User: The target is the FlgN protein from Methylovirgula: MPDSSTNKVPRRIGEAHGADEARQAALRETFSQTVERIERLVDLETATLEQYRPVDFSEFNHRKTHALLELDRAMRALGAQARDARMRGELDRLRAKLQRNLATLEIHLKAVRQVCSLITRAIETEESDGTYSSSIYRRYEQS

The starting nanobody, numbered sequentially, is: EVQLVESGGGVVQPGGSLRLSCVASRITVSDNQMAWYRQTPGNQRDWLATIGLSGKTNYADSVKGRFTVSRDNAKNTVYLQMNSLRPEDTALYYCRDEEYDYWGQGTLVTVSS

A model of the two together, with the target as the first chain:
């Protein structure tokens, strides 16, 4: 007579649960480390701009793009249900650093535009003393 | 833990040259933005030169044309070649990993007649 009251192996279920928790913990650590690496990169660019040191924008943009792809990959690996208040806090902190970085970049871009405007007016003043022209506009198109 | 060890400092006459070395451990110098700074007593550390991941370099105006930063990836080392040295270049010179904010202990350069 078959007996259906056999104790199914809870140890196997507990081992799979423990492995899943360890895997989820490692993924959360990877996510946090990726966020921190992006924050260091962004903070370095912001600080360099604030100190009026030369910035290699091409290098920073390449690194930011690569790091954001890594972050997206880490977020997908965790899944939507693994997200919690800590991860939202980390993402909010990163967002604030990115917003400050953008504001600092805009200040530098505004300063460059002001200098270009002053130089353009100086060129136009010299051209009007003996020479008229809209050739500045045509020169941009040729080059 | 990360260590940056500077060497090559010493005493040199005005107009002379020195090459400083910064040997890194536990980081790869070609994967980080590396920089040289210097400090005189009672003052903040002044930025001198940066070498980026691509090898692109940037310099403070006070040293441009006299100092050259470079690296040797096989030795995991960053260099500062200092030419046409002046008495005002006398300082403690530091290597820095600017991304993780690691500093060496510094190497002393004295320029005197």
């Amino acid at each position: 007579m078959p007996d259906s009251s056999t104790n199914k192996v809870p140890r196997r279920i507990g081992e799979a649960h423990g492995a899943d928790e360890a895997r989820q913990a490692a993924l959360r650590e990877t996510f946090s480390q990726t966020v921190e690496r992006i924050e260091r990169l962004v903070d370095l660019e912001t600080a360099t701009l604030e100190q009026y040191r030369p910035v290699d924008f091409s290098e920073f943009n390449h690194r930011k793009t690569h790091a954001l792809l890594e972050l997206d990959r880490a977020m997908r690996a965790l899944g939507a249900q693994a997200r919690d208040a800590r991860m939202r806090g980390e993402l909010d902190r990163l967002r604030a650093k990115l917003q400050r970085n953008l504001a600092t970049l805009e200040i530098h871009l505004k300063a460059v535009r002001q200098v270009c405007s002053l130089i353009t007016r100086a060129i136009e003043t010299e051209e009007s003393d003996g020479t008229y022209s809209s050739s500045i506009y045509r020169r941009y198109e040729q080059s | 833990e990360v260590q940056l060890v500077e060497s090559g400092g010493g005493v040199v006459q005005p107009g002379g040259s020195l090459r400083l070395s910064c040997v890194a451990s536990r980081i790869t110098v070609s994967d980080n933005q590396m920089a040289w700074y210097r400090q005189t007593p009672g003052n903040q550390r002044d930025w001198l030169a940066t070498i980026g991941l691509s090898g692109k370099t940037n310099y403070a105006d006070s040293v441009k044309g006299r100092f050259t930063v470079s690296r040797d990836n096989a030795k995991n080392t960053v260099y500062l070649q200092m030419n046409s040295l002046r008495p005002e270049d006398t300082a403690l010179y530091y290597c820095r990993d600017e991304e993780y904010d690691y500093w060496g202990q510094g190497t002393l350069v004295t320029v005197s007649s």

All structures and binding effects here are computational predictions, with no experimental measurements behind them.

Is the S54G variant a weaker or stronger partner for the target?

Model: Weaker, by prediction. In the binder's CDR2, S54 hydrogen-bonds to target E59 through both backbone and side chain. Glycine has no hydroxyl and only grazes E59, so the lost bonds probably explain the drop. The starting design remains the current lead.

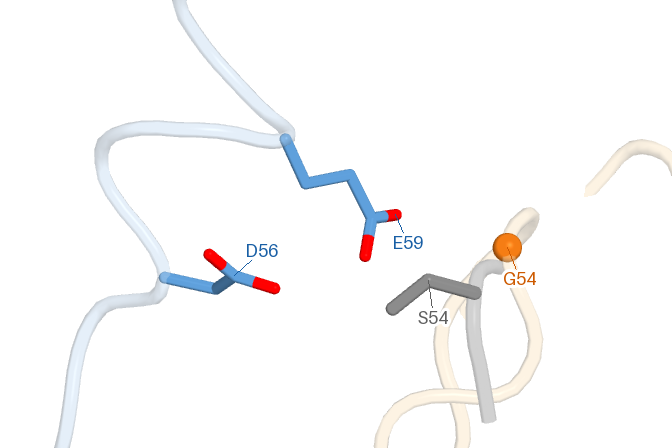
S54G near target D56 and E59, with the old side chain gray, the new one orange and target residues blue. Throughout, dashed lines are the polar contacts of just the one model drawn; the text goes by what most predictions agree on, which may be fewer bonds.

User: Does Q33L leave the binder's affinity intact?

Model: No, predicted affinity drops sharply. Q33 in CDR1 rests against target L44. Leucine might seem a natural partner, yet no reliable complex emerges, and that contact alone doesn't explain why.

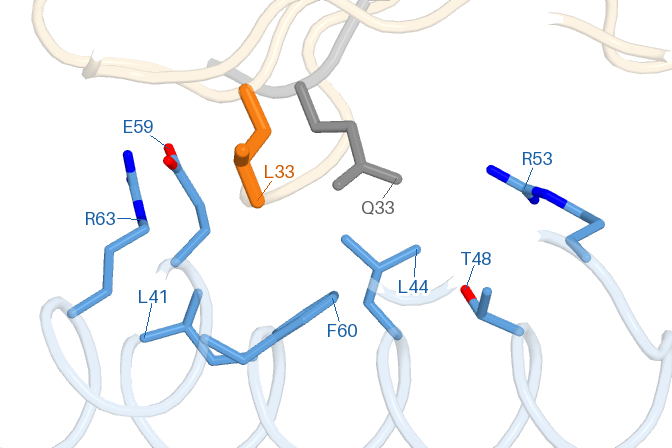
Q33L near target L44, R53 and F60.

User: Would replacing the current lead with the E99N variant improve our hit?

Model: No, a large predicted setback. E99 in CDR3 forms a salt bridge with target R63. Asparagine is shorter and neutral, and the variant finds no dependable placement, suggesting that the charge pair matters.

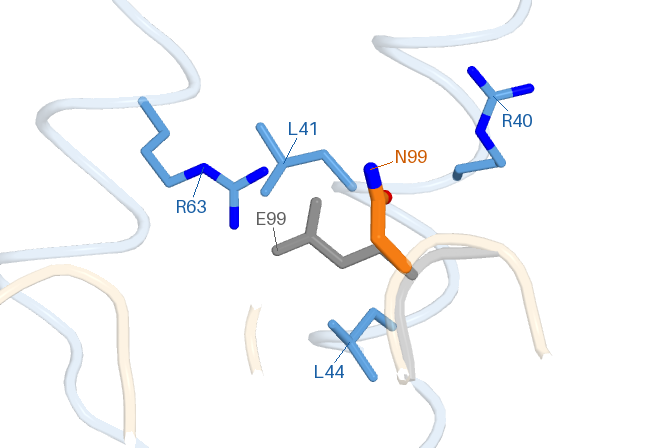
E99N on the lead's pose, near target L44 and R63.

User: True or false: E98D with E99D makes the binder weaker.

Model: True, it is predicted to become much weaker, with no credible docking. In CDR3, E98 touches target L44 and pairs with target R53, while E99 pairs with R63. Aspartates keep the charges but may lack the reach when both are shortened.

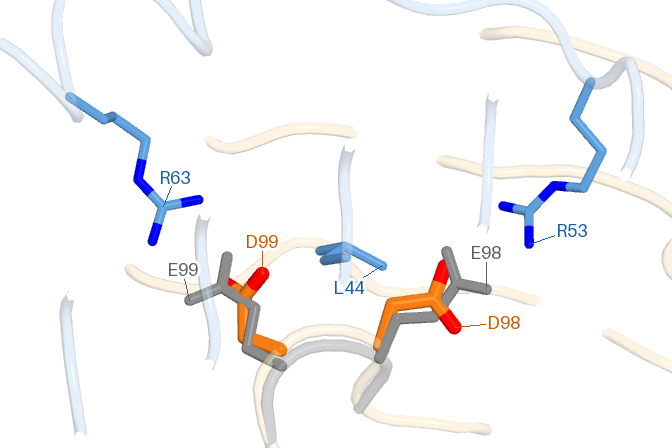
E98D and E99D on the lead's pose, near target L44, R53 and R63.

User: Briefly: S54G plus E99D, and binding?

Model: The pair badly impairs predicted binding, leaving no trustworthy pose. S54G alone costs less, so shortening the acid facing target R63 seems to add harm when the bonds to target E59 are already compromised.

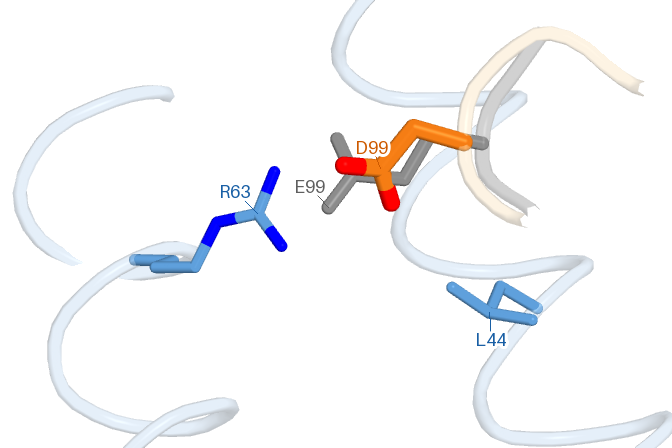
E99D on the lead's pose, near target L44 and R63.

User: Is the variant with E98W and E99Q a weaker or stronger partner?

Model: Far weaker, the model suggests, and its placement is uncertain. The acids that pair with target R53 and R63 both disappear, and tryptophan adds considerable bulk. Lost charge or crowding could be responsible.

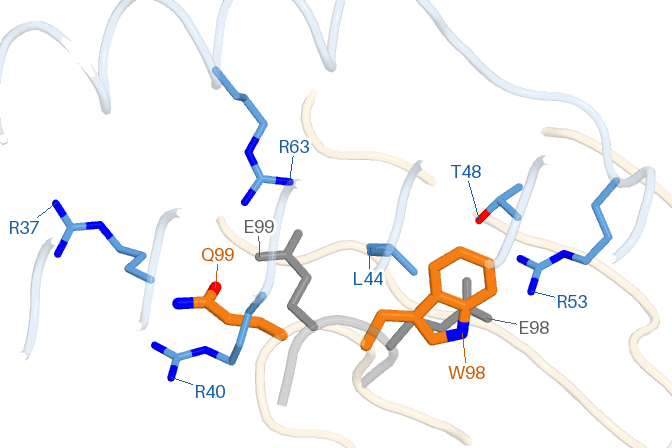
E98W and E99Q on the lead's pose, near target L44, R53 and R63.

User: Do Q33I and N58R leave affinity intact?

Model: No, computed affinity falls steeply, without a convincing complex. Isoleucine puts a branched hydrophobe by target L44, while arginine replaces the CDR2 asparagine lying against target P54. The result echoes Q33L, but either swap could be at fault.

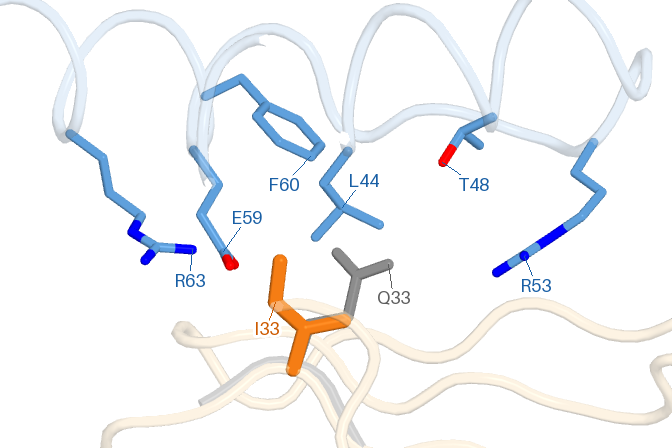
Q33I on the lead's pose, near target L44, R53 and F60.

User: Would moving to the N58L variant improve our hit?

Model: Yes, a predicted improvement. Binder N58 touches target P54, whereas leucine reaches both P54 and V55. A nonpolar side chain plausibly suits this nonpolar stretch of loop. This variant becomes the current lead.

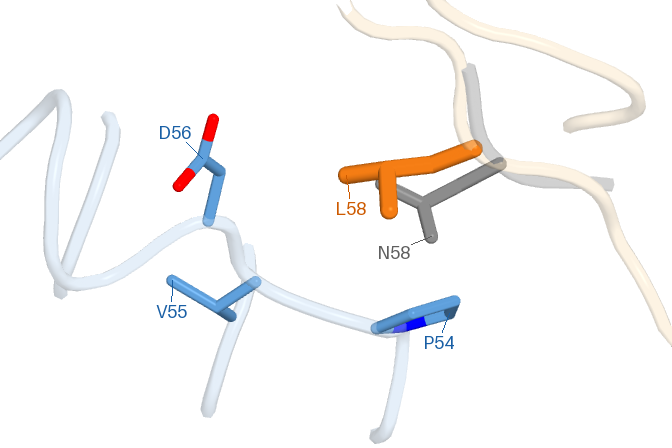
N58L near target P54, V55 and D56.

User: True or false: Y100L makes the binder weaker.

Model: False; its predicted binding barely shifts. Y100 in CDR3 lies against target R40 and hydrogen-bonds to it. Leucine keeps only the packing, so the bond appears dispensable. The current lead retains Y100.

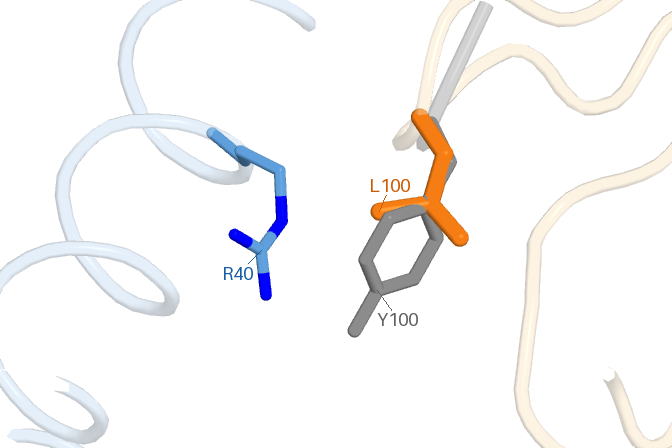
Y100L beside target R40.

User: Briefly: L58D and binding?

Model: It impairs it, in the model. Aspartate still touches target P54 but loses V55, and a new contact between binder E99 and target L44 doesn't compensate. A charge probably suits this nonpolar patch poorly.

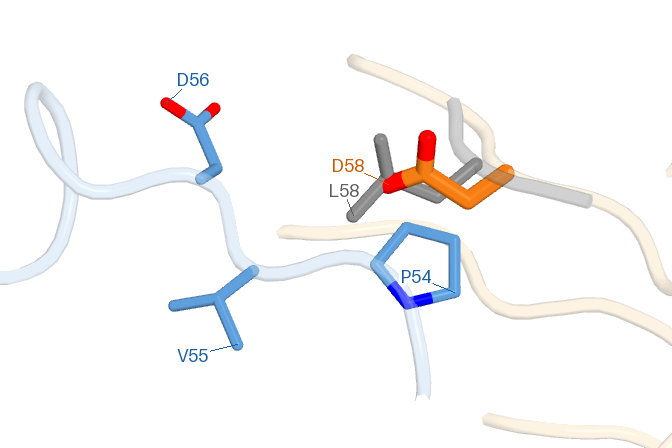
L58D near target P54, V55 and D56.

User: Is the variant with G52L and E99D a weaker or stronger partner?

Model: Stronger, according to the prediction. G52 in CDR2 scarcely reaches target E59, whereas leucine nestles against target D56 and E59. D99 preserves the salt bridge to R63, though binder L58 loses touch with V55. The added packing is a plausible cause, but neither swap is tested alone. Both carry forward into the current lead.

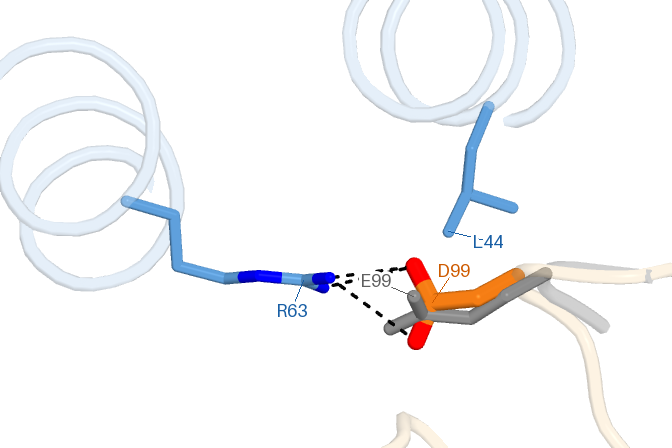
E99D near target L44 and R63.

User: Do L53E and Y100P leave affinity intact?

Model: No, expected affinity plunges, and no reliable pose remains. Binder L53 in CDR2 leans on target R63 and bonds through its backbone to target E59, which could repel a glutamate. Proline removes the tyrosine at target R40 and may distort CDR3. Their effects can't be separated.

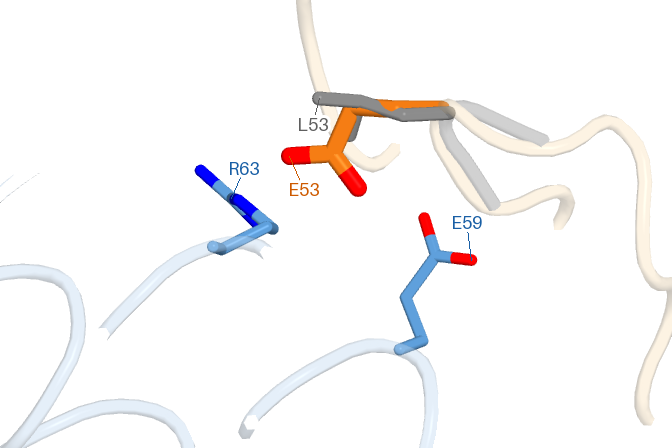
L53E on the lead's pose, near target E59 and R63.

User: Would adopting S54L with L58V improve our hit?

Model: No, a major predicted setback, with no dependable complex. Leucine removes the hydroxyl that bonds to target E59, and valine offers less reach toward target P54. This fits a need for serine at 54, without proving it.

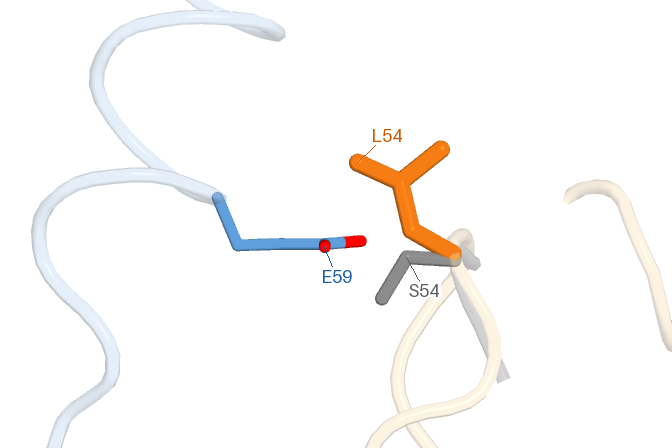
S54L on the lead's pose, beside target E59.

User: True or false: L58N with Y100D makes the binder weaker.

Model: True, it is computed to become weaker. N58 still touches target P54, and D100 trades tyrosine's packing and hydrogen bond for a salt bridge with target R40. Undoing the helpful N58L swap may contribute, and the new charge pair isn't enough to maintain the lead's standing.

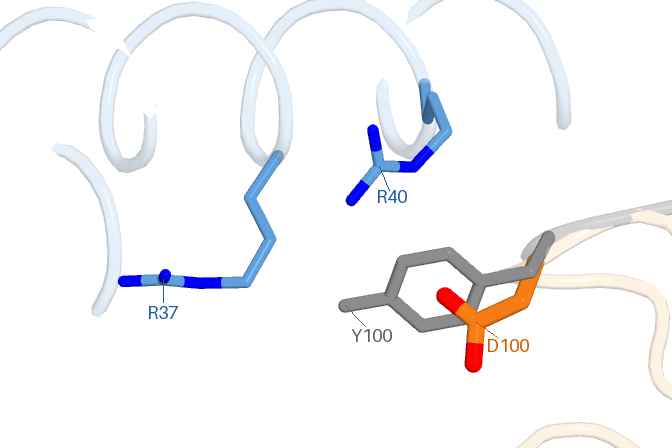
Y100D near target R37 and R40.

User: Briefly: L53I plus E98Q, and binding?

Model: They severely impair modelled binding. Binder I53 keeps leucine's contacts with target E59 and R63. Q98 still touches target L44 but loses the salt bridge to target R53, and binder T50 loses its hydrogen bond to that arginine too. This points toward the missing charge, although isoleucine isn't cleared.

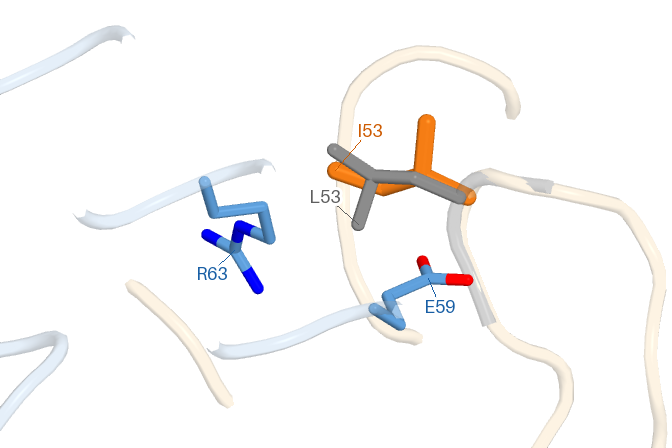
L53I near target E59 and R63.

User: Is the L52E variant a weaker or stronger partner?

Model: Much weaker, the prediction indicates, with no credible placement. Binder L52 sits against target D56 and E59, both acidic, so a third carboxylate is probably repelled.

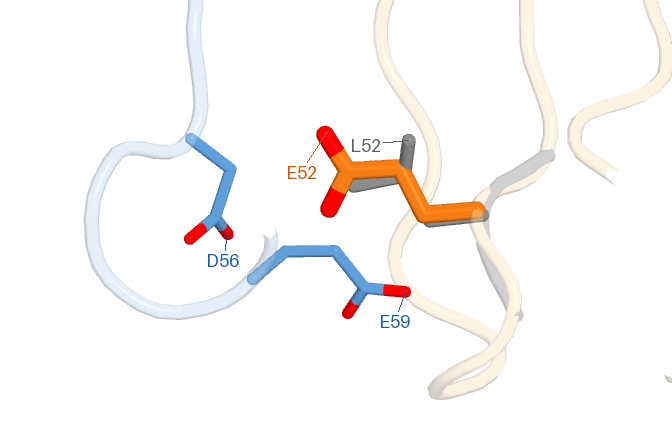
L52E on the lead's pose, near target D56 and E59.

User: Do Q33F and L52A leave affinity intact?

Model: No, predicted affinity drops heavily, and the docking is unreliable. Phenylalanine brings a bulky ring toward target L44, while alanine gives up most of the side chain that meets target D56 and E59. Either could hurt.

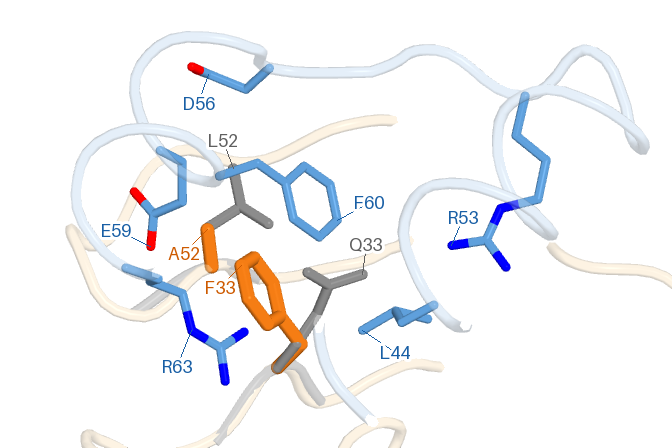
Q33F and L52A on the lead's pose, near target L44, D56, E59 and F60.

User: Which design comes out best overall?

Model: The one carrying G52L, N58L and E99D, which is predicted to bind far better than the start, with moderate confidence in its interface. Its sequence is: EVQLVESGGGVVQPGGSLRLSCVASRITVSDNQMAWYRQTPGNQRDWLATILLSGKTLYADSVKGRFTVSRDNAKNTVYLQMNSLRPEDTALYYCRDEDYDYWGQGTLVTVSS

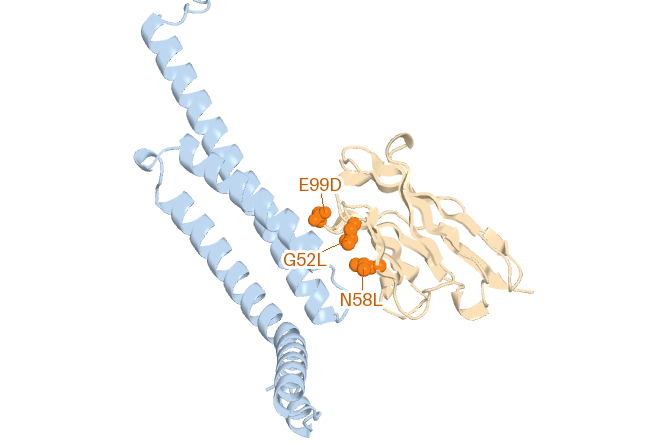
The final complex, with the target pale blue, the binder pale orange and side chains that differ from the start as orange spheres.

User: What does this target want from a binder?

Model: The predictions favor acids facing two of its arginines. Binder E98 pairs with target R53, which also hydrogen-bonds to binder Y37 and T50 and rests against W47. An acid at binder 99 meets target R63, though aspartate succeeds there only in the design with L52 and L58.

Around target D56 and E59, they favor leucine at binder 52 for packing, the L53 backbone and S54 for hydrogen bonds, and K56, which forms a salt bridge with D56 in the final model. Leucine at binder 58 suits target P54. Glutamine is best kept at binder 33, by target L44, since every variant with a hydrophobe there fares much worse. Binder 100 accepts tyrosine or leucine against target R40.

The models argue against neutralizing binder 98 or 99, shortening both together, removing the hydroxyl at 54, or placing an acid at 52 or 58.